How does an antibody hold a surface where negative charges lie beside exposed greasy side chains? Carboxylates need polar partners to replace the water they give up, while aromatic and aliphatic groups favor close nonpolar packing. The target here, an acetyltransferase from Paucilactobacillus (possibly a single domain of it), presents both kinds across helices, strands and loops.

The target sequence is: MSDEVNFDIANKKDAAKVLGLLRALQVESTTFTISPEFATLTVDDEADNIDKISQTDDNLILLAWLDGEPIGIVTVSRVPGSPLGELGLAVRKAYWHQGLGTALVDEALNWGWGCNYSSLIGLKLDVMIDNIHAIQLYQKMGFKEIETHTVSKDHRQVEVQNMEIMF

The starting antibody Fv is: VH: EVQLVQSGAEVKKPGASVKVSCKASGYDFTHYILYWVRQAPGQGLEWIGEIRPKKGKTNFNEKFKSRATLTVDTSTSTAYLELSSLRSEDTAVYYCARHFSGGYWGQGTLVTVSS VL: DIQMTQSPSSLSASVGDRVTITCKASQNIRIFLAWFQQKPGKAPKGLIRSAFLLLSGVPSRFSGSGSGTDFTLTISSLQPEDFATYYCQQYRRGPWTFGQGTKVEIK

In silico complex, binder last:
Amino acid sequence: MSDEVNFDIANKKDAAKVLGLLRALQVESTTFTISPEFATLTVDDEADNIDKISQTDDNLILLAWLDGEPIGIVTVSRVPGSPLGELGLAVRKAYWHQGLGTALVDEALNWGWGCNYSSLIGLKLDVMIDNIHAIQLYQKMGFKEIETHTVSKDHRQVEVQNMEIMF
Amino acid sequence: EVQLVQSGAEVKKPGASVKVSCKASGYDFTHYILYWVRQAPGQGLEWIGEIRPKKGKTNFNEKFKSRATLTVDTSTSTAYLELSSLRSEDTAVYYCARHFSGGYWGQGTLVTVSS
Amino acid sequence: DIQMTQSPSSLSASVGDRVTITCKASQNIRIFLAWFQQKPGKAPKGLIRSAFLLLSGVPSRFSGSGSGTDFTLTISSLQPEDFATYYCQQYRRGPWTFGQGTKVEIK
């Protein structure tokens, strides 16, 4: 049955599919922005990036898979000068509103908490202020509201709630 | 497909040691913590300890710390549990499991300790 | 060490019944609790993590709730394949510890 989602940390062999996913997300998402440098990445460039991240202790690329295709991504990036990891998160539009985003955040939380090889002391994320259900679920996970702020997309301003969890 | 395949059943005498293997496939072995759990006949589950394959860091249940050794061989994607100074109370099915996503478990290895 | 206590130790139920199993932690574990199902001769199978999040492929009749020290696994309409032993496990602090199990038997 094709409705079983599988989560896995990205491997360099996944690079082509990761690029395909990111390109689809850039078209579909109003809050997910990929830098202009992405447009010039080759499969080999992305494979090298994934491999470099896998060799670190504080960074993560993790994918949601359905039927051999990646349908969502969560990243953790160590913020320079900070002991926190910043979450990046996006889900293919066809799979919105099915709890996949919160499942991906939970994967990152369990990675940071349960693995203990990371030196991170917590995670932070941004979530749309009108996504009340996600905010409530993140609070249930232990994230706390910190502040609201505006982020820019190519043609509009979007208001988000910054949330943080300490391990 | 993620698989954890364990070595076969063992019969040991008290005072001996046993080494159970757990071969992983279908994912990058260094990405996930593996842990070991045992289940004595008719009993519940008991966590033994865990290992991070990437750097070999381990944490143990204090009950087992003096007798258990966890190792990995990343070239073969295989984890090992060695339990020494065996007693009849160590008779159990020993499982390896991958922590997080999907809850993957090995098929179990029966270790019988009898004189 | 954080001790996990399940209730009841066993129960008998019929297909279609609502089944509730509780798990109590000796210390605050926030939401770092998982539920597992084990059938005779088989390895445990994960059902729920983070107290309430269903693992992929787990039927929606399973649900989890709770935080802190008191947690509940609920099966809303018991099916024949649900007759098994259920375990909770905390993963807030090592050593990871399991409840003693709850055996769900056919009436």

All structures and outcomes here are computed by a model, not measured. Numbering runs sequentially along each chain, with no antibody numbering scheme. Binder residues carry VH or VL, and all others belong to the target. Each round mutates the baseline, the best design so far, and is compared with it.

Q: In round 1, what does VH H31K + VL L53F do?

A: It ranks lower than the starting design, which remains the baseline. In CDR-H1, VH K31 packs against target I9 as the histidine does. In CDR-L2, VL L53 rests on target D106, whereas the phenylalanine reaches F7, G99, L100 and A103. Those nonpolar neighbors seem to suit a ring, so the contacts do not explain the drop.

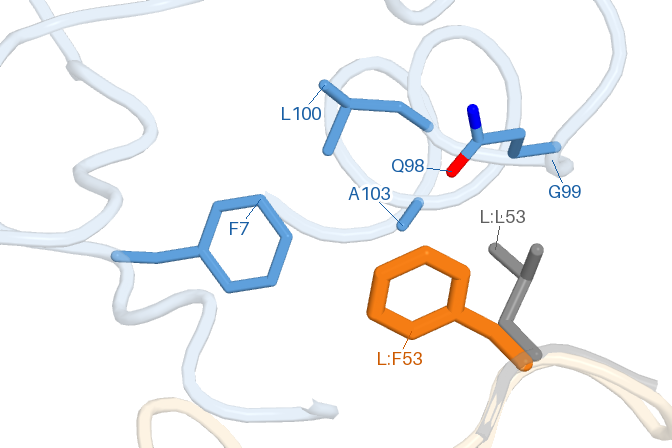
VL L53F near target F7, G99, L100 and A103, with the old binder laid onto the new pose, the old side chain gray, the new one orange and target residues blue. Each close-up shows one of several predicted models, with close polar atoms joined by dashes; the text follows the consensus of the predictions, so the two can differ.

Q: How does VH H31K + VH K55F fare in round 2?

A: The pair is predicted to be very harmful and is dropped. The model cannot place this variant with confidence. In the baseline, VH H31 lies against target I9, and VH K55 in CDR-H2 forms a salt bridge with target D57. Phenylalanine cannot pair with a carboxylate, a plausible cost, though the histidine changes too.

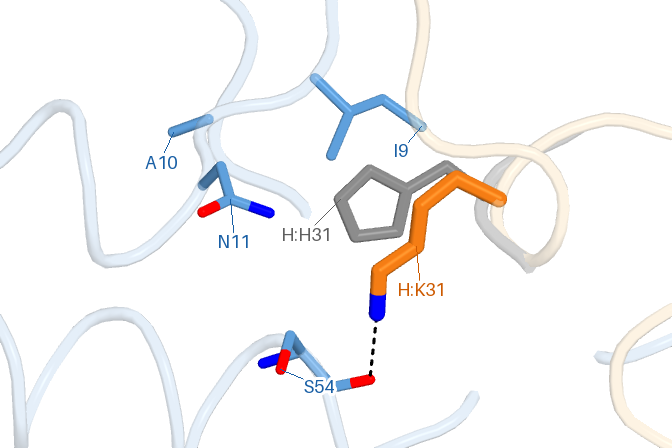
VH H31K with target I9, A10, N11 and S54.

Q: Round 3 tries VH D28G + VH K54I + VH R98L + VL S56N. What follows?

A: It scores far below the baseline, with no reliable pose. The mutations remove the polar side chain of VH D28, which hydrogen-bonds to target N11, and that of VH K54, which bonds to the backbone of S54 and T56 and pairs with D57. VH R98 only grazes target F7, while VL S56 bonds to the backbone of V5. Losing polar anchors may be the trouble, but no single mutation can be blamed.

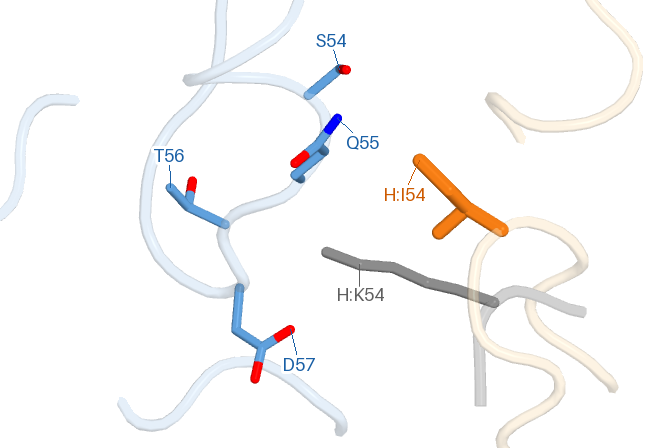
VH K54I with target S54, Q55, T56 and D57.

Q: What comes of VH I33W + VH R52K + VH S101N + VL Y91R in round 4?

A: The set is computed to be unfavorable. VH W33 packs on target Y117, where isoleucine only brushes G114, and VH H31 gains contact with N11. However, VH K52 loses the arginine's packing on N116 and Y117, and VH N101 loses the serine's hydrogen bond to E107. VL R91 keeps the backbone bond to W113 but not the tyrosine's bond to N110, and the salt bridge from VH K54 to D57 disappears. The new packing apparently cannot repay these losses.

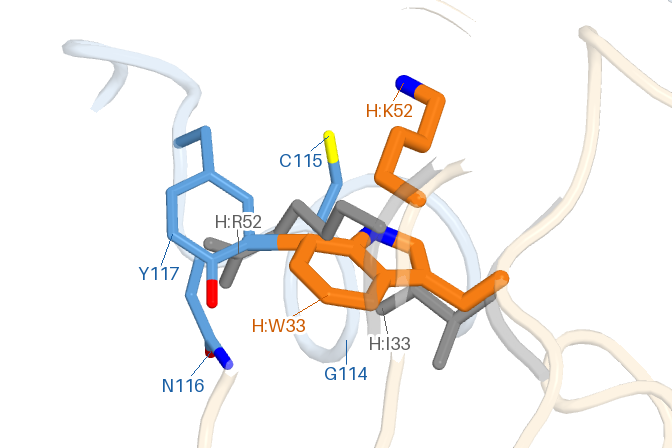
VH R52K and VH I33W with target G114, C115, N116 and Y117.

Q: For round 5, consider VL I31Y + VL S50D. Where does it rank?

A: Much lower, and its placement on the target is uncertain. In the baseline, VL I31 in CDR-L1 packs on target M141, and VL S50 in CDR-L2 hydrogen-bonds to D106. An aspartate there would set one negative charge against another, and tyrosine may crowd the methionine. Both explanations are inferences from the baseline structure.

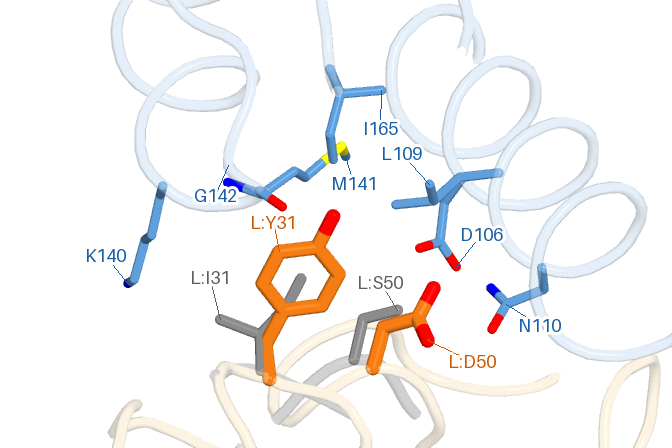
VL I31Y and VL S50D, laid onto the earlier design's pose, with target D106, L109, N110 and M141.

Q: What is the result of VH H31K + VH R52H in round 6?

A: The prediction is strongly unfavorable. VH H52 retains the arginine's packing on target N116 and Y117. VH K31 stays against I9 and adds a hydrogen bond to the backbone of S54, while nearby VH D28 loses its bond to N11. That small exchange hardly accounts for so large a fall.

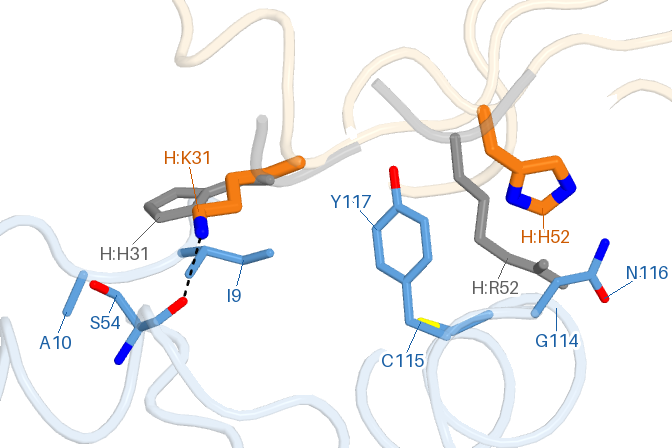
VH R52H and VH H31K with target I9, S54, N116 and Y117.

Q: Round 7 brings VH H31K + VL F32L. How does it compare?

A: This variant scores below the baseline. VH K31 again touches target I9 and bonds to the S54 backbone, and VH D28 again lets go of N11. In CDR-L1, VL F32 spans target L109 and W113, but the smaller leucine reaches only W113. VH F100 gains packing on I9 and E107. VH H31K has now appeared in four lower-ranking variants, which makes it suspect, although it is never tested alone.

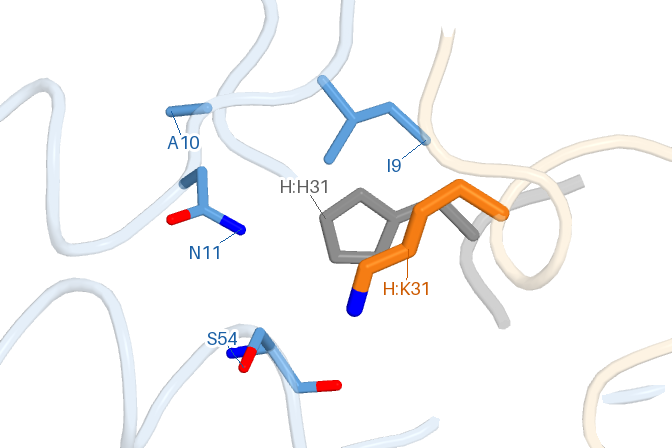
VH H31K with target I9, A10, N11 and S54.

Q: How does round 8 turn out with VH K54L + VL S50P + VL F52I + VL R92Y?

A: The combination is predicted to be harmful. VH L54 leans on target Q55, giving up the lysine's backbone hydrogen bonds and its salt bridge to D57. VH R52 leaves N116 and takes over the bonds to T56 and D57, while VH I33 gains packing on Y117. VL P50 touches D106 but cannot donate the serine's hydrogen bond. VL I52 barely reaches K140, where phenylalanine covers K140 and M141. VL Y92 keeps the packing on W113 and adds a backbone bond to it, but VL Y91 loses its bond to N110. Trading hydrogen bonds for simple contact seems a poor bargain here.

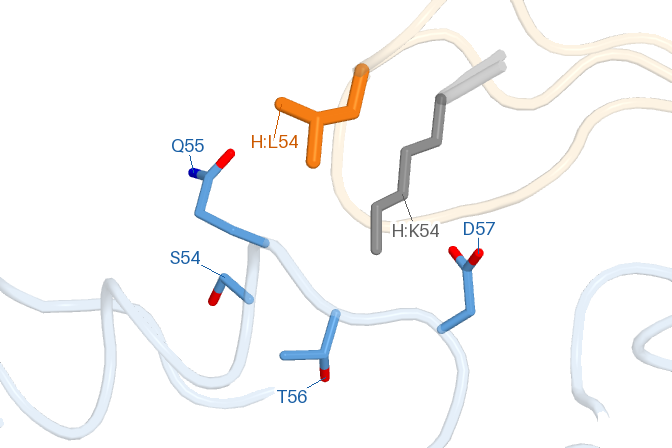
VH K54L with target S54, Q55, T56 and D57.

Q: In round 9, what happens with VH S101V + VL F32M + VL F52I + VL Y91H?

A: The design ranks far lower. VH V101 packs on target F7 and E107 but has no hydroxyl to bond to the glutamate. VL M32 keeps W113 and loses L109, and VL I52 makes no lasting contact. VL H91 preserves the hydrogen bond to N110 without the backbone bond to W113, and VL S56 releases V5. VH F100 picks up I9, L62 and E107, yet this does not rescue the design. Shrinking the VL aromatics may leave the target's helices poorly covered.

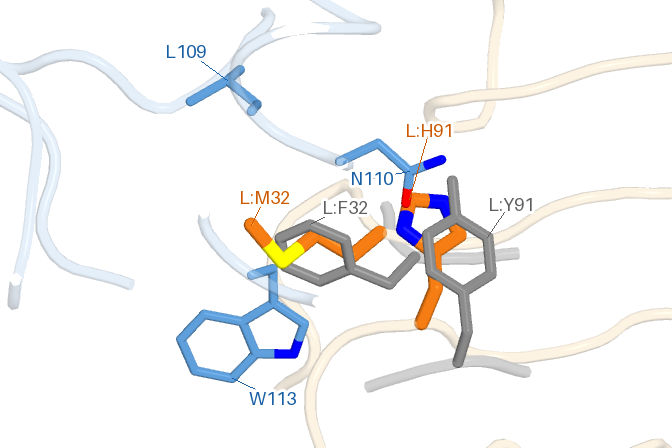
VL Y91H and VL F32M with target L109, N110 and W113.

Q: What does VL S56D + VL R93N give in round 10?

A: It is computed to be highly unfavorable, and no trustworthy pose emerges. In the baseline, VL S56 hydrogen-bonds to the backbone of target V5, while VL R93 in CDR-L3 has no stable contact. Aspartate would bring negative charge near target D3 and E4. Together the mutations also make the binder less positive, which may suit this acidic site badly.

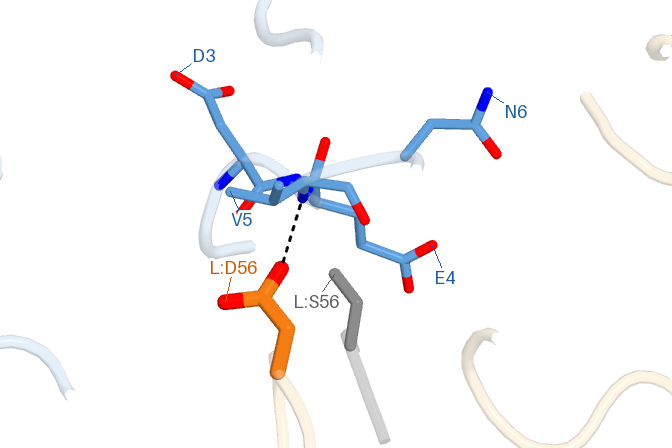
VL S56D with target D3, E4, V5 and N6.

Q: Round 11 combines VH S101R + VH Y104S + VL F52W + VL Y91S. What is predicted?

A: A score far below the baseline, with no dependable complex. Arginine might seem a natural partner for target E107, but it is much bulkier than the serine bonded there. VL S91 lacks the reach of the tyrosine that bonds to N110, and VL W52 enlarges the ring lying on K140 and M141. VH Y104 only skims N6. Without a pose, these possible costs cannot be separated.

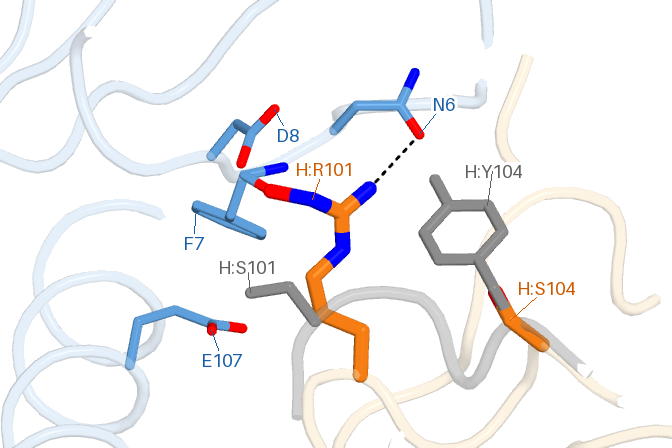
VH S101R and VH Y104S with target N6, F7, D8 and E107.

Q: What does VH R52Y + VL R92K do in round 12?

A: It ranks higher, and both mutations enter the baseline. VH Y52 packs on target Y117, giving up the arginine's contact with N116, and VH K57 now packs on Y117 too. In CDR-L3, VL K92 lies against W113 as arginine does. A tyrosine ring and a lysine's hydrocarbon stem may enclose Y117 better than the earlier arrangement, though the gain belongs to the pair of mutations.

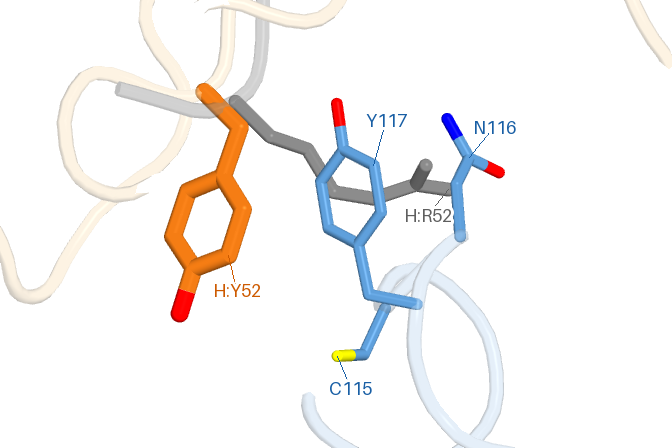
VH R52Y with target C115, N116 and Y117.

Q: In round 13, how does VH F100M + VH S101G + VH G103D + VL L53F perform?

A: The set is predicted to be helpful, and all four mutations are carried forward. In the round 12 design, VH F100 in CDR-H3 scarcely touches target N110, whereas the flexible methionine packs on I9 and W111. VH G101 bonds to E107 through its backbone in place of the serine's side chain, perhaps letting the loop sit closer. VH position 103 has no steady contact before or after. VL F53 extends the leucine's contact with D106 to T102, A103 and M141. Broader nonpolar packing is a likely contributor, but VL L53F also appears in the lower-ranking round 1, so its own value is unsettled.

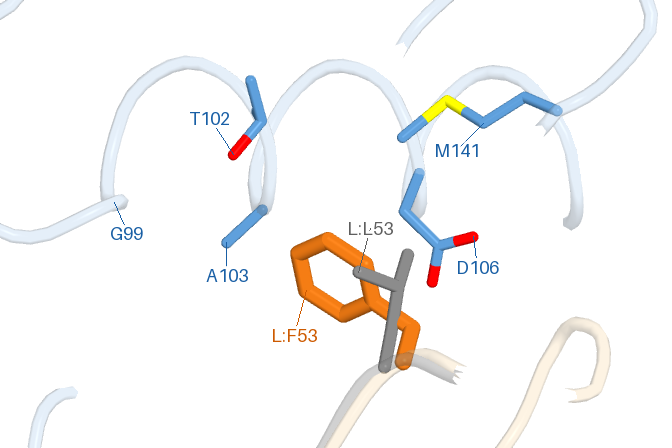
VL L53F with target T102, A103, D106 and M141.

Q: Round 14 introduces VH G101K + VH G102S. What is the outcome?

A: The pair scores far below the new baseline and is discarded. VH K101 loses the glycine's backbone bond to target E107, instead bonding to N6 and the V5 backbone. VH S102 loses the glycine's faint touch on E107. Packing also disappears between VH M100 and I9, VL R49 and N110, and VL F53 and T102. Adding side chains to this glycine pair probably disturbs the fit well beyond the loop.

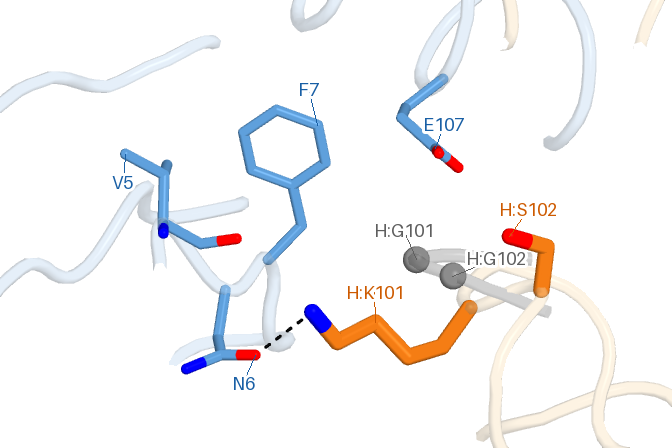
VH G101K and VH G102S with target V5, N6, F7 and E107.

Q: How does VL R30K + VL S50G fare in round 15?

A: It is computed to be unfavorable, so the baseline stands. In CDR-L1, VL R30 hydrogen-bonds to the backbone of target M166 and F167, but lysine, lacking the broad guanidinium group, holds only M166. VL S50 bonds to D106 and N110, while glycine merely grazes D106. VL K92 gains a backbone bond to W113, but VL Y91 loses its bond to N110 and VH K54 its salt bridge to D57. Even modest trimming appears to loosen the polar network.

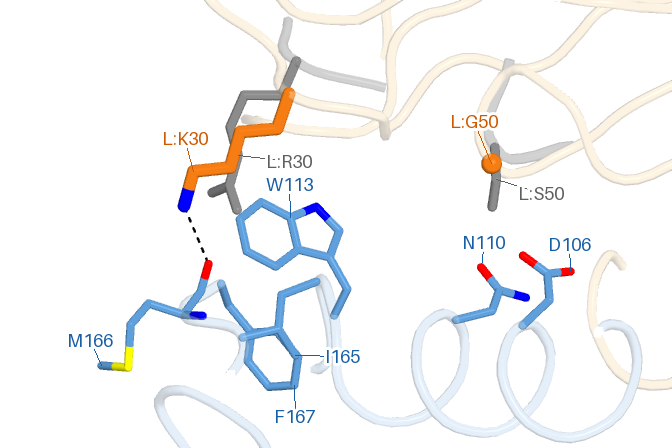
VL R30K and VL S50G with target D106, N110, M166 and F167.

The best design is the one from round 13, carrying VH R52Y + VH F100M + VH S101G + VH G103D + VL L53F + VL R92K. It ranks far higher than the start, and its predicted interface is confident.

Its sequence is: VH: EVQLVQSGAEVKKPGASVKVSCKASGYDFTHYILYWVRQAPGQGLEWIGEIYPKKGKTNFNEKFKSRATLTVDTSTSTAYLELSSLRSEDTAVYYCARHMGGDYWGQGTLVTVSS VL: DIQMTQSPSSLSASVGDRVTITCKASQNIRIFLAWFQQKPGKAPKGLIRSAFFLLSGVPSRFSGSGSGTDFTLTISSLQPEDFATYYCQQYKRGPWTFGQGTKVEIK

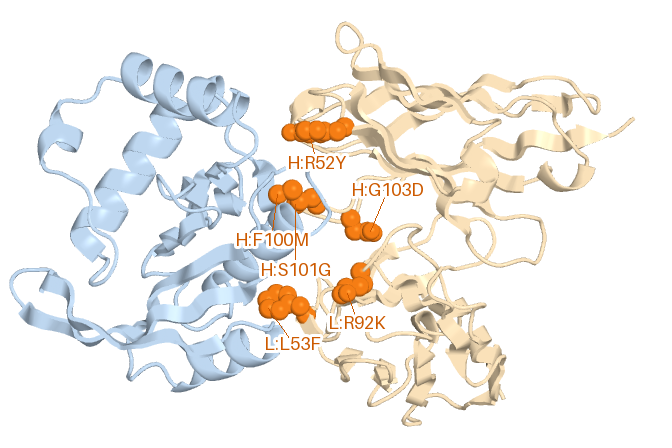
The whole final complex, with the target pale blue, the binder pale orange and side chains that differ from the start shown as orange spheres.

What, then, does this target want? The predictions favor positive partners for its acids: VH K54 and K55 at target D57, and the framework residue VL R49 at D106 and E107. They favor keeping the hydrogen bonds from VL S50 and Y91 to target N110, VH D28 to N11, VH Y32 to D8 and the I9 backbone, VL S56 to the V5 backbone, and VL R30 to the backbone of M166 and F167.

For packing, they favor aromatic rings at VH 52 against target Y117, VL 32 against W113, and VL 52 and 53 around M141, with VH M100 reaching I9 and W111. VH 101 seems best kept tiny, since every variant with something larger than serine there ranks lower.

The predictions argue against acids at VL 50 or 56, nonpolar replacements for VH K54 or K55, lysine at VH 31, and smaller side chains at VL 32, 52 or 91. Because every round changes several residues, these preferences are inferences from combinations.